# Designing a minibinder for exo-alpha-sialidase

The target is exo-alpha-sialidase from Actinomycetota, possibly just one domain of it: MVPEPPVLSLPRLVAAASSGSTVVAVLALRPPLAVSHDAGLTWRESGRGLPAGRAVAIADDDPDTILYAARNRLYLSRDGGRFWQAVAVELPEIEAVALIG

The starting design is an 81-residue minibinder: SSLRKRRYVYVFPKQDLSKKQRKKIEQFAKSLNTKDKKEAEKKLKKFQKENGLEKVNLNLIRDKDGYFRLYLGKVIRIEIN

Predicted structure:
Amino acid sequence: MVPEPPVLSLPRLVAAASSGSTVVAVLALRPPLAVSHDAGLTWRESGRGLPAGRAVAIADDDPDTILYAARNRLYLSRDGGRFWQAVAVELPEIEAVALIG
Amino acid sequence: SSLRKRRYVYVFPKQDLSKKQRKKIEQFAKSLNTKDKKEAEKKLKKFQKENGLEKVNLNLIRDKDGYFRLYLGKVIRIEIN
Repeated sequence: MVPEPPVLSLPRLVAAASSGSTVVAVLALRPPLAVSHDAGLTWRESGRGLPAGRAVAIADDDPDTILYAARNRLYLSRDGGRFWQAVAVELPEIEAVALIG
Repeated sequence: SSLRKRRYVYVFPKQDLSKKQRKKIEQFAKSLNTKDKKEAEKKLKKFQKENGLEKVNLNLIRDKDGYFRLYLGKVIRIEIN
């Protein structure tokens, strides 16, 4: 008997990023984020109250540090997507983000 | 107490591109599979010339595994801690 590989399916997926076993997905839903801490086996909602966006990044050495970009705003979590704070910076509309360092 | 690690956020602003242009860029980005900077730059320059995209801001950034990835937009760097 050949074991069947796990099937990952998220509704209205826009973008995703991973670091270790943490996966963050941007969805075309409200709230706009879903976070897994078990490599996509289980998910919880994240980003309640945040606007719709299209870009997300996770620090490769710290899966608790997550950046989410929505329109012209950046949001930062330092606790794996439980709480989010706005980054106070004036930006044009954002296409993509990367976390390096 | 210890100092927080400095982190840099690279923000790539949206560019006004047609759906056809975006599809071509996406397909090129998926075909880019190299850890060699000179190879990546040569492929990108050729791609841009062949598709009339020389004025479009396209950036090569090495990912955590050493592969070059393509980012659209003029980069804005923001320091966070």

Every structure and binding outcome described here is a computational prediction rather than a measurement.

## 1. What do Y8→F, V11→M and I80→D do together?

They are predicted to impair binding, and the starting sequence remains the working design. In it, binder Y8 pairs its backbone with target I100, V11 rests against target L74 and I94, and I80 meets target L76. The mutant has no reliable bound structure. A charged aspartate beside leucine is a plausible cause, though the other mutations could contribute.

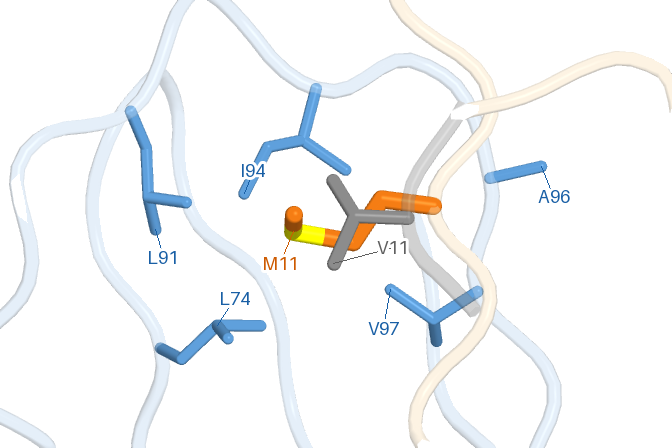
V11→M near target L74, I94 and A96, with the old side chain in gray, the new one in orange and target residues in blue. These views use one predicted model apiece and draw its polar contacts as dashes; the text goes by what most predictions agree on, which may be fewer bonds.

## 2. What if K14, R22 and K64 all become tyrosine?

With K14→Y, R22→Y and K64→Y, the design is expected to be a weaker binder. The original residues all face acidic groups: K14 forms a salt bridge with target E93, R22 forms one with target E95, and K64 lies against target D60. Tyrosine cannot supply their positive charge, which may be why no convincing complex emerges.

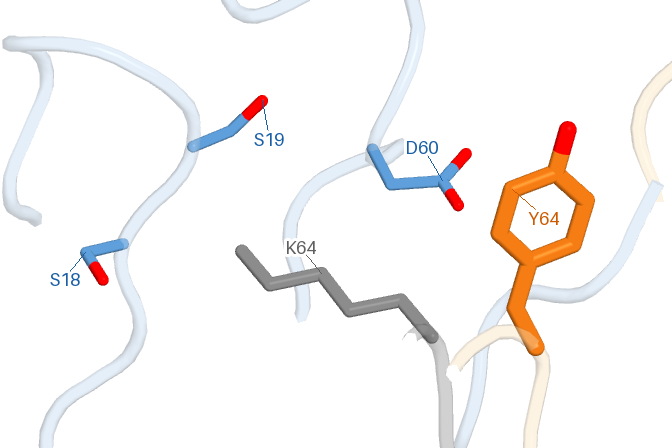
K64→Y near target S18, S19 and D60, with the variant laid onto the earlier design's pose.

## 3. How do Q21→K and K30→D affect the complex?

The pair is predicted to stabilize it, and both mutations enter the working design. These positions lie in the binder's first helix and make no lasting contact with the target before or after. Elsewhere, binder R7 loses its contact with target L99. The contacts do not explain the gain.

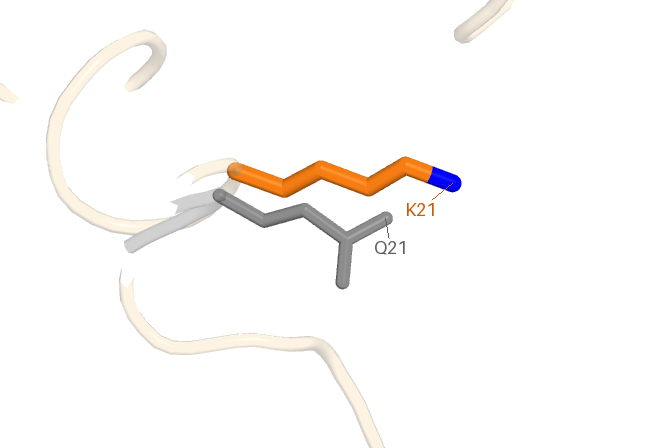
Q21→K, with no target residue close enough to be drawn.

## 4. Can lysine stand in for R22?

R22→K is predicted to impair binding, so arginine stays. Either side chain forms a salt bridge from the first helix to target E95. Arginine's longer reach and broader charged group may suit the glutamate better, but the contacts alone show no difference.

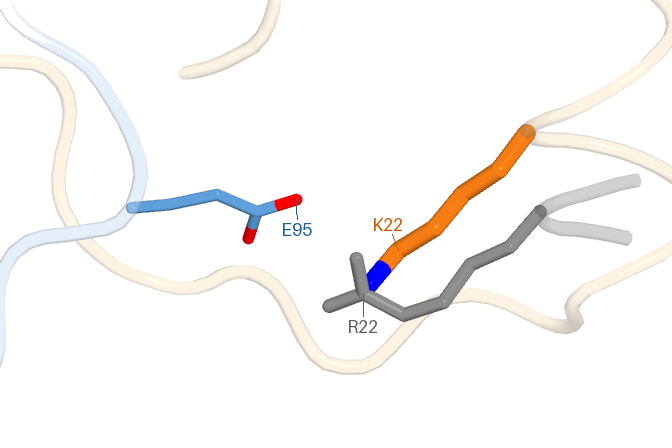
R22→K beside target E95.

## 5. What happens with I78→N?

This mutation is predicted to destabilize the complex severely. I78, in the binder's fourth strand, nestles against target V89 and L91, while the asparagine version cannot be placed with confidence. A polar amide would pay to shed its water against these nonpolar groups, so the position probably needs a hydrophobic side chain.

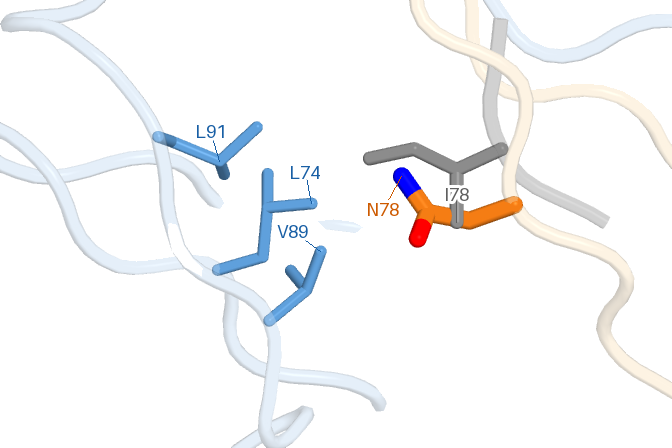
I78→N near target L74, V89 and L91.

## 6. What comes of pairing Y10→Q with I80→S?

The result is expected to be a weaker binder, and its placement is uncertain. Binder Y10 hydrogen-bonds through its backbone to target A98 and leans on target I100, while I80 covers target L76. Both replacements are smaller and more polar, so lost hydrophobic contact at either site could be responsible.

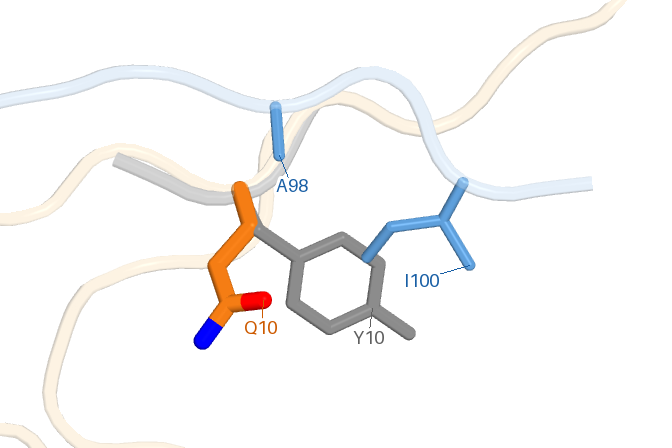
Y10→Q near target A98 and I100.

## 7. How does the design respond to F12→L and K14→F?

Together they are predicted to impair binding greatly, leaving no dependable model of the complex. Binder F12 pairs its backbone with target E95 and A96 and sits against A96. Leucine gives up the flat ring there, and phenylalanine at 14 removes the charge facing target E93. Their effects cannot be separated here.

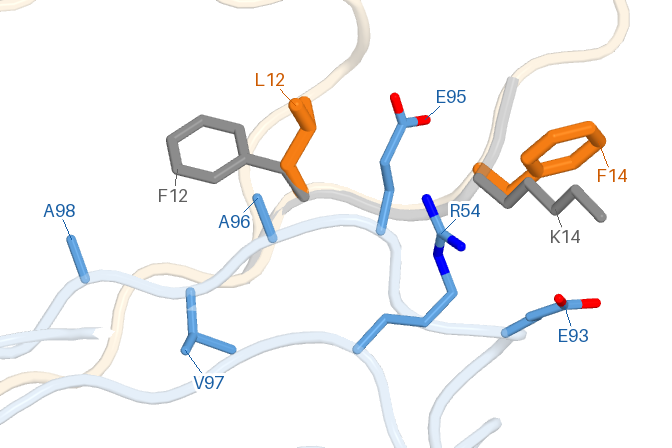
F12→L and K14→F near target E93, E95, A96 and V97.

## 8. What about Y71→I with I76→W?

This design is expected to be a much weaker binder. Y71, in the binder's third strand, contacts target A98, and I76, in the fourth, contacts target L91 and P92. Both replacements are hydrophobic but differently shaped: isoleucine may leave a gap, and tryptophan may crowd its neighbors. With no trustworthy bound structure, both ideas remain guesses.

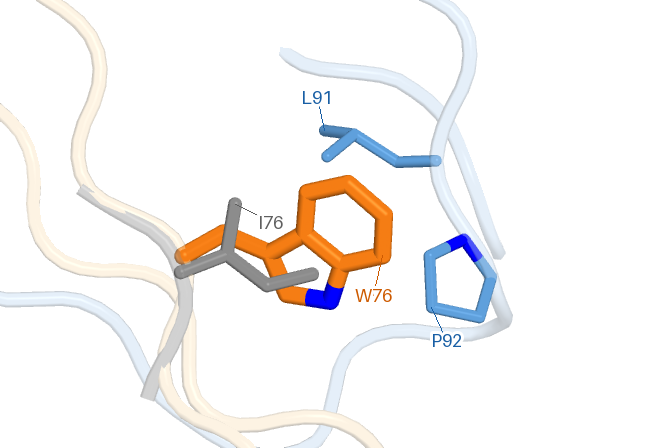
I76→W near target L91 and P92.

## 9. Where do R7→N and N81→R lead?

They are predicted to destabilize the complex sharply, and the binder finds no well-defined position. Binder R7 forms salt bridges with target D61 and D62, which neutral asparagine cannot do. N81 has a backbone hydrogen bond with target R78, so arginine there could bring like charges together. Either change might be costly.

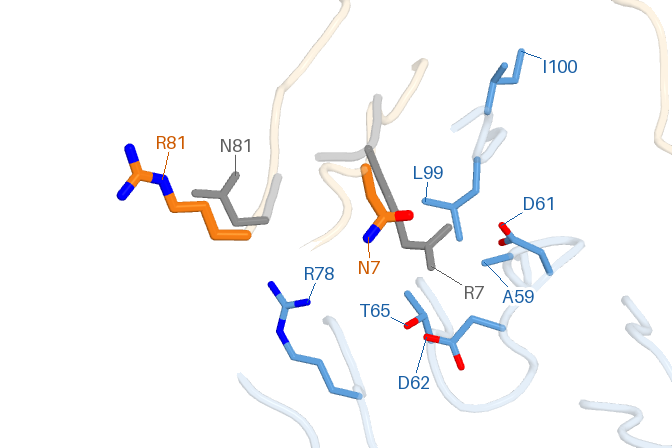
R7→N and N81→R near target D61, D62 and R78.

## 10. What does F12→I do alone?

It is predicted to impair binding, and F12 is kept. Phenylalanine lies against target A96 as the backbones pair, whereas isoleucine yields no reliable complex. Since isoleucine is hydrophobic and well suited to strands, the inference is that this site also depends on the ring's size or shape.

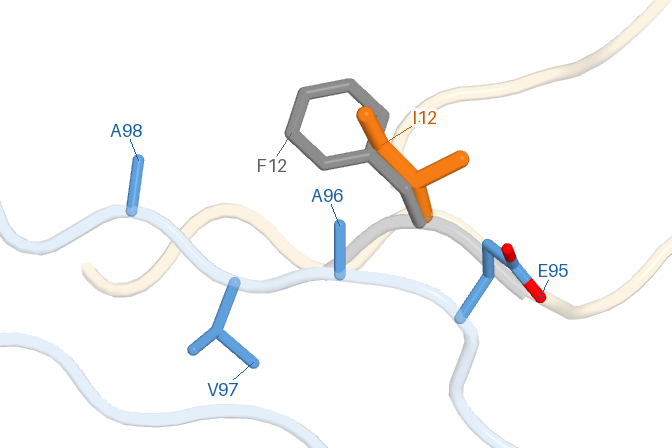
F12→I near target E95, A96, V97 and A98.

## 11. How do R7→K, F12→Y and Q15→E fare?

A much weaker binder is expected, with no clear binding arrangement. Lysine shortens the reach from binder position 7 to target D61 and D62, and tyrosine adds a hydroxyl near target A96. Binder Q15 has a backbone hydrogen bond with target E95, which glutamate might repel. Each mutation is chemically modest, and none can be singled out.

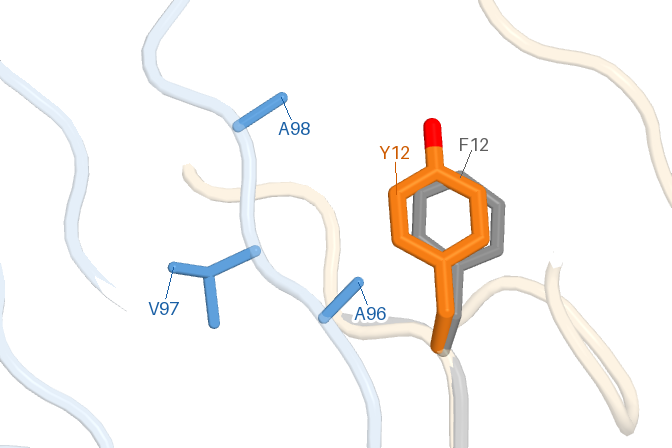
F12→Y near target A96, V97 and A98.

## 12. What does P13→I change?

P13→I is predicted to stabilize the complex substantially and joins the working design. Both residues contact target P92. Binder K14 gains a contact with target E95, while binder I76 loses its contacts with target L91 and P92.

Proline lacks a backbone NH and fits poorly in a regular strand, whereas isoleucine favors one. The benefit may therefore come from a better-formed first strand, which is the one that pairs with the target.

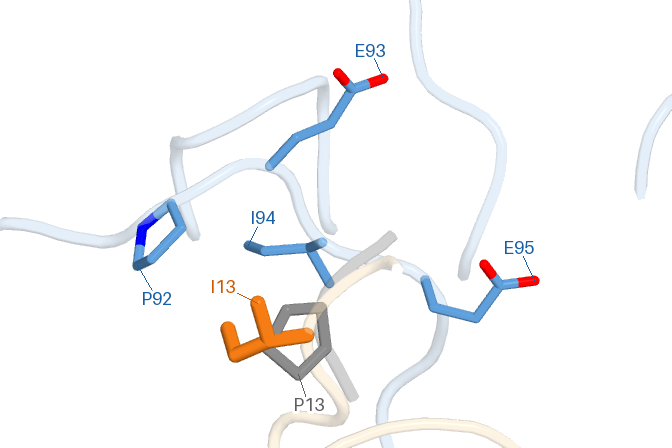
P13→I near target P92, E93, I94 and E95.

## 13. What follows from K14→A and K74→P?

Predicted binding is essentially unchanged, and neither mutation is carried forward. Alanine at 14 keeps the backbone hydrogen bond and contact with target E93 but loses the salt bridge and the contact with target E95. Binder position 74 stays off the interface, and binder V11 loses touch with target L74. The K14 salt bridge thus looks dispensable, unless the proline compensates.

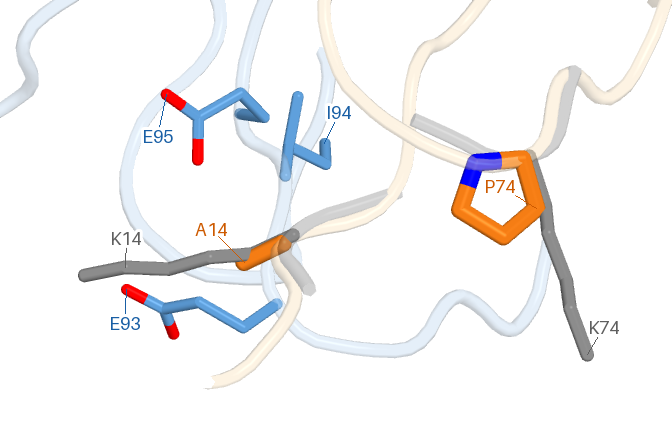
K14→A and K74→P, with target E93, I94 and E95.

## 14. What is the effect of F12→W, I13→L and L72→F?

The combination is predicted to impair binding badly. In the working design, F12 rests on target A96 and V97, I13 meets target P92, and L72 grazes target E95. Larger rings at 12 and 72 could cause crowding, and leucine favors strands less than isoleucine does. The mutant's structure is too uncertain to test these explanations.

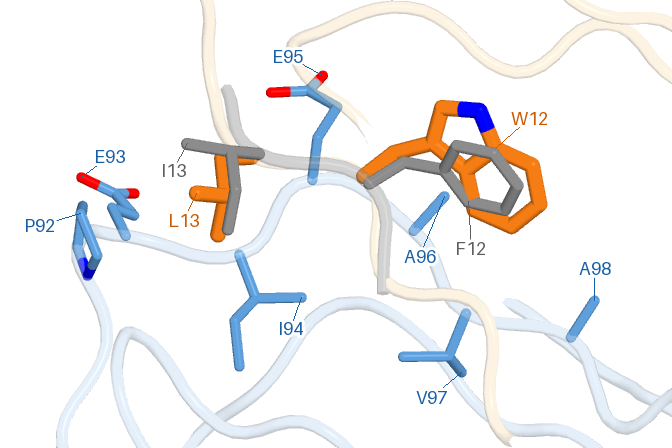
F12→W and I13→L near target P92, E95, A96 and V97.

## 15. What if I13→K is combined with Q15→Y?

The design is expected to be a far weaker binder, with no credible placement on the target. Binder I13 offers a nonpolar surface to target P92, while Q15 only brushes target E95. Replacing that isoleucine with a flexible, charged lysine is a likely cause, but the bulky tyrosine cannot be ruled out.

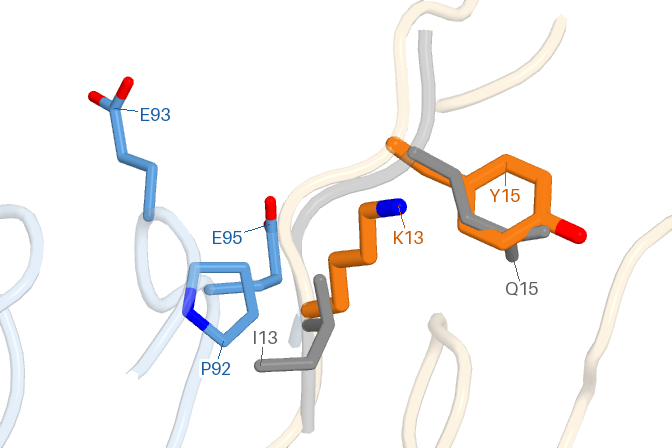
I13→K and Q15→Y near target P92, E93 and E95.

## 16. How does R7→K behave alongside F12→H?

The two are predicted to destabilize the complex markedly, and no bound arrangement is convincing. Histidine puts a smaller, more polar ring where F12 meets target A96 and V97. Lysine keeps R7's charge but may engage target D61 and D62 less well. Since R7→K is only ever tried with a change at 12, its own cost is unknown.

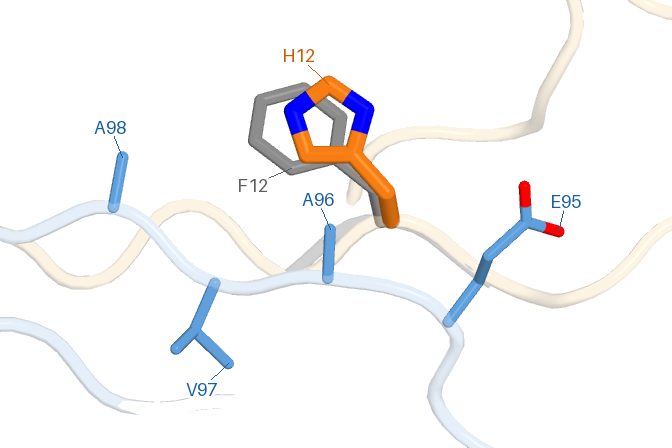
F12→H near target E95, A96, V97 and A98.

## 17. Does the charge reversal K20→E matter?

K20→E is predicted to leave binding about the same, so the working design keeps lysine. Neither side chain makes a persistent contact with the target from this spot in the first helix, which fits the lack of an effect.

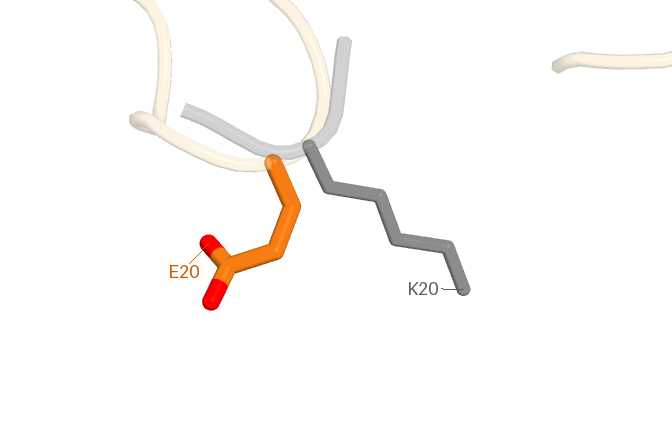
K20→E, with no target residue near enough to show.

## 18. What does K64→N do?

It makes no appreciable difference to predicted binding and is not adopted. Asparagine in this binder loop touches target D60 just as lysine does. Despite the acidic neighbor, a positive charge appears unnecessary here.

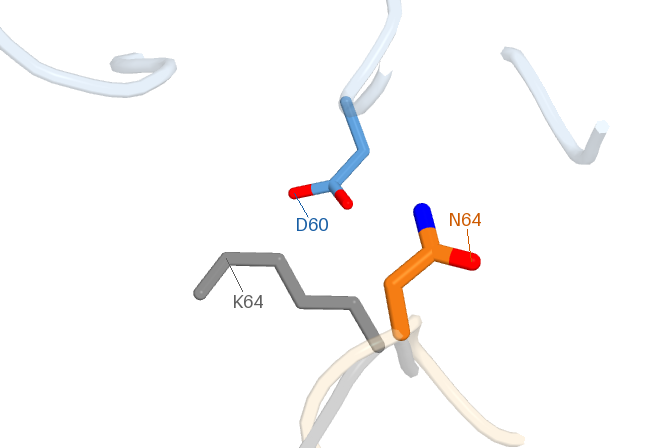
K64→N beside target D60.

## 19. What do V9→A, E50→K and L58→M do as a set?

They are predicted to improve binding, and all three are kept. Binder V9 sits against target L67 and L99, whereas alanine only skims L67, A98 and L99. Binder positions 50 and 58 have no steady contact with the target in either form, and R7 loses its salt bridge to target D62. These thinner contacts do not account for the gain, and no one mutation can take the credit.

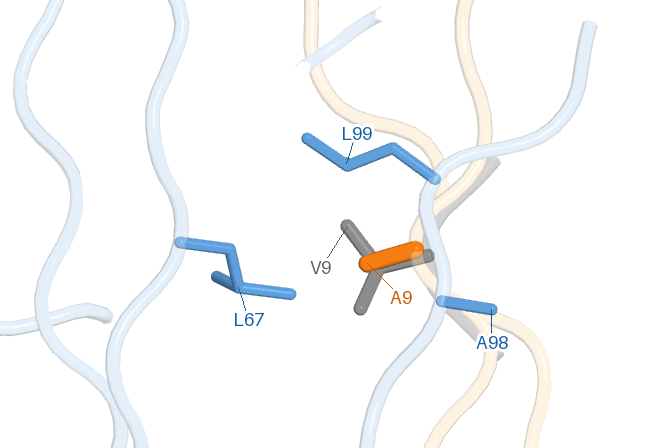
V9→A near target L67, A98 and L99.

## What the predictions favor for this target

The best design carries V9→A, P13→I, Q21→K, K30→D, E50→K and L58→M. It has a confidently modelled interface and is expected to be a much stronger binder than the starting design.

Its sequence is: SSLRKRRYAYVFIKQDLSKKKRKKIEQFADSLNTKDKKEAEKKLKKFQKKNGLEKVNMNLIRDKDGYFRLYLGKVIRIEIN

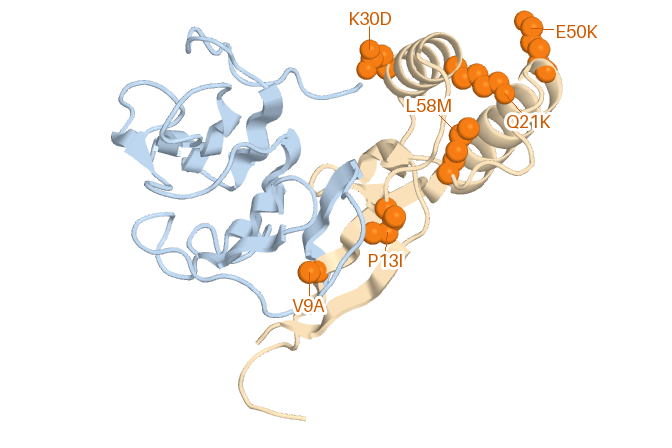
The whole final complex, with the target in pale blue, the binder in pale orange and side chains that differ from the start as orange spheres.

The predictions favor a binder strand that runs along target E93 to I100, with backbone hydrogen bonds from binder Y8, Y10, F12 and K14. Isoleucine at 13 is much preferred to proline, and phenylalanine at 12 to isoleucine. Every other replacement at 12 also loses ground, though always in company with other mutations.

Hydrophobic side chains complete the core: binder V11 against target L74 and I94, Y10 and Y71 against target A98, I80 against target L76, and I78 against target V89. The evidence for avoiding polar substitutions is clearest at 78. Position 9 accommodates alanine in the best design.

At the acidic edges, the predictions favor arginine over lysine at binder position 22, facing target E95, and more tentatively support keeping R7 opposite target D61. Positive charge at binder positions 14 and 64 appears optional. Combinations that add bulkier rings at the interface are consistently predicted to weaken binding, so the safer course is to preserve the strand pairing and the side chains that fit around it.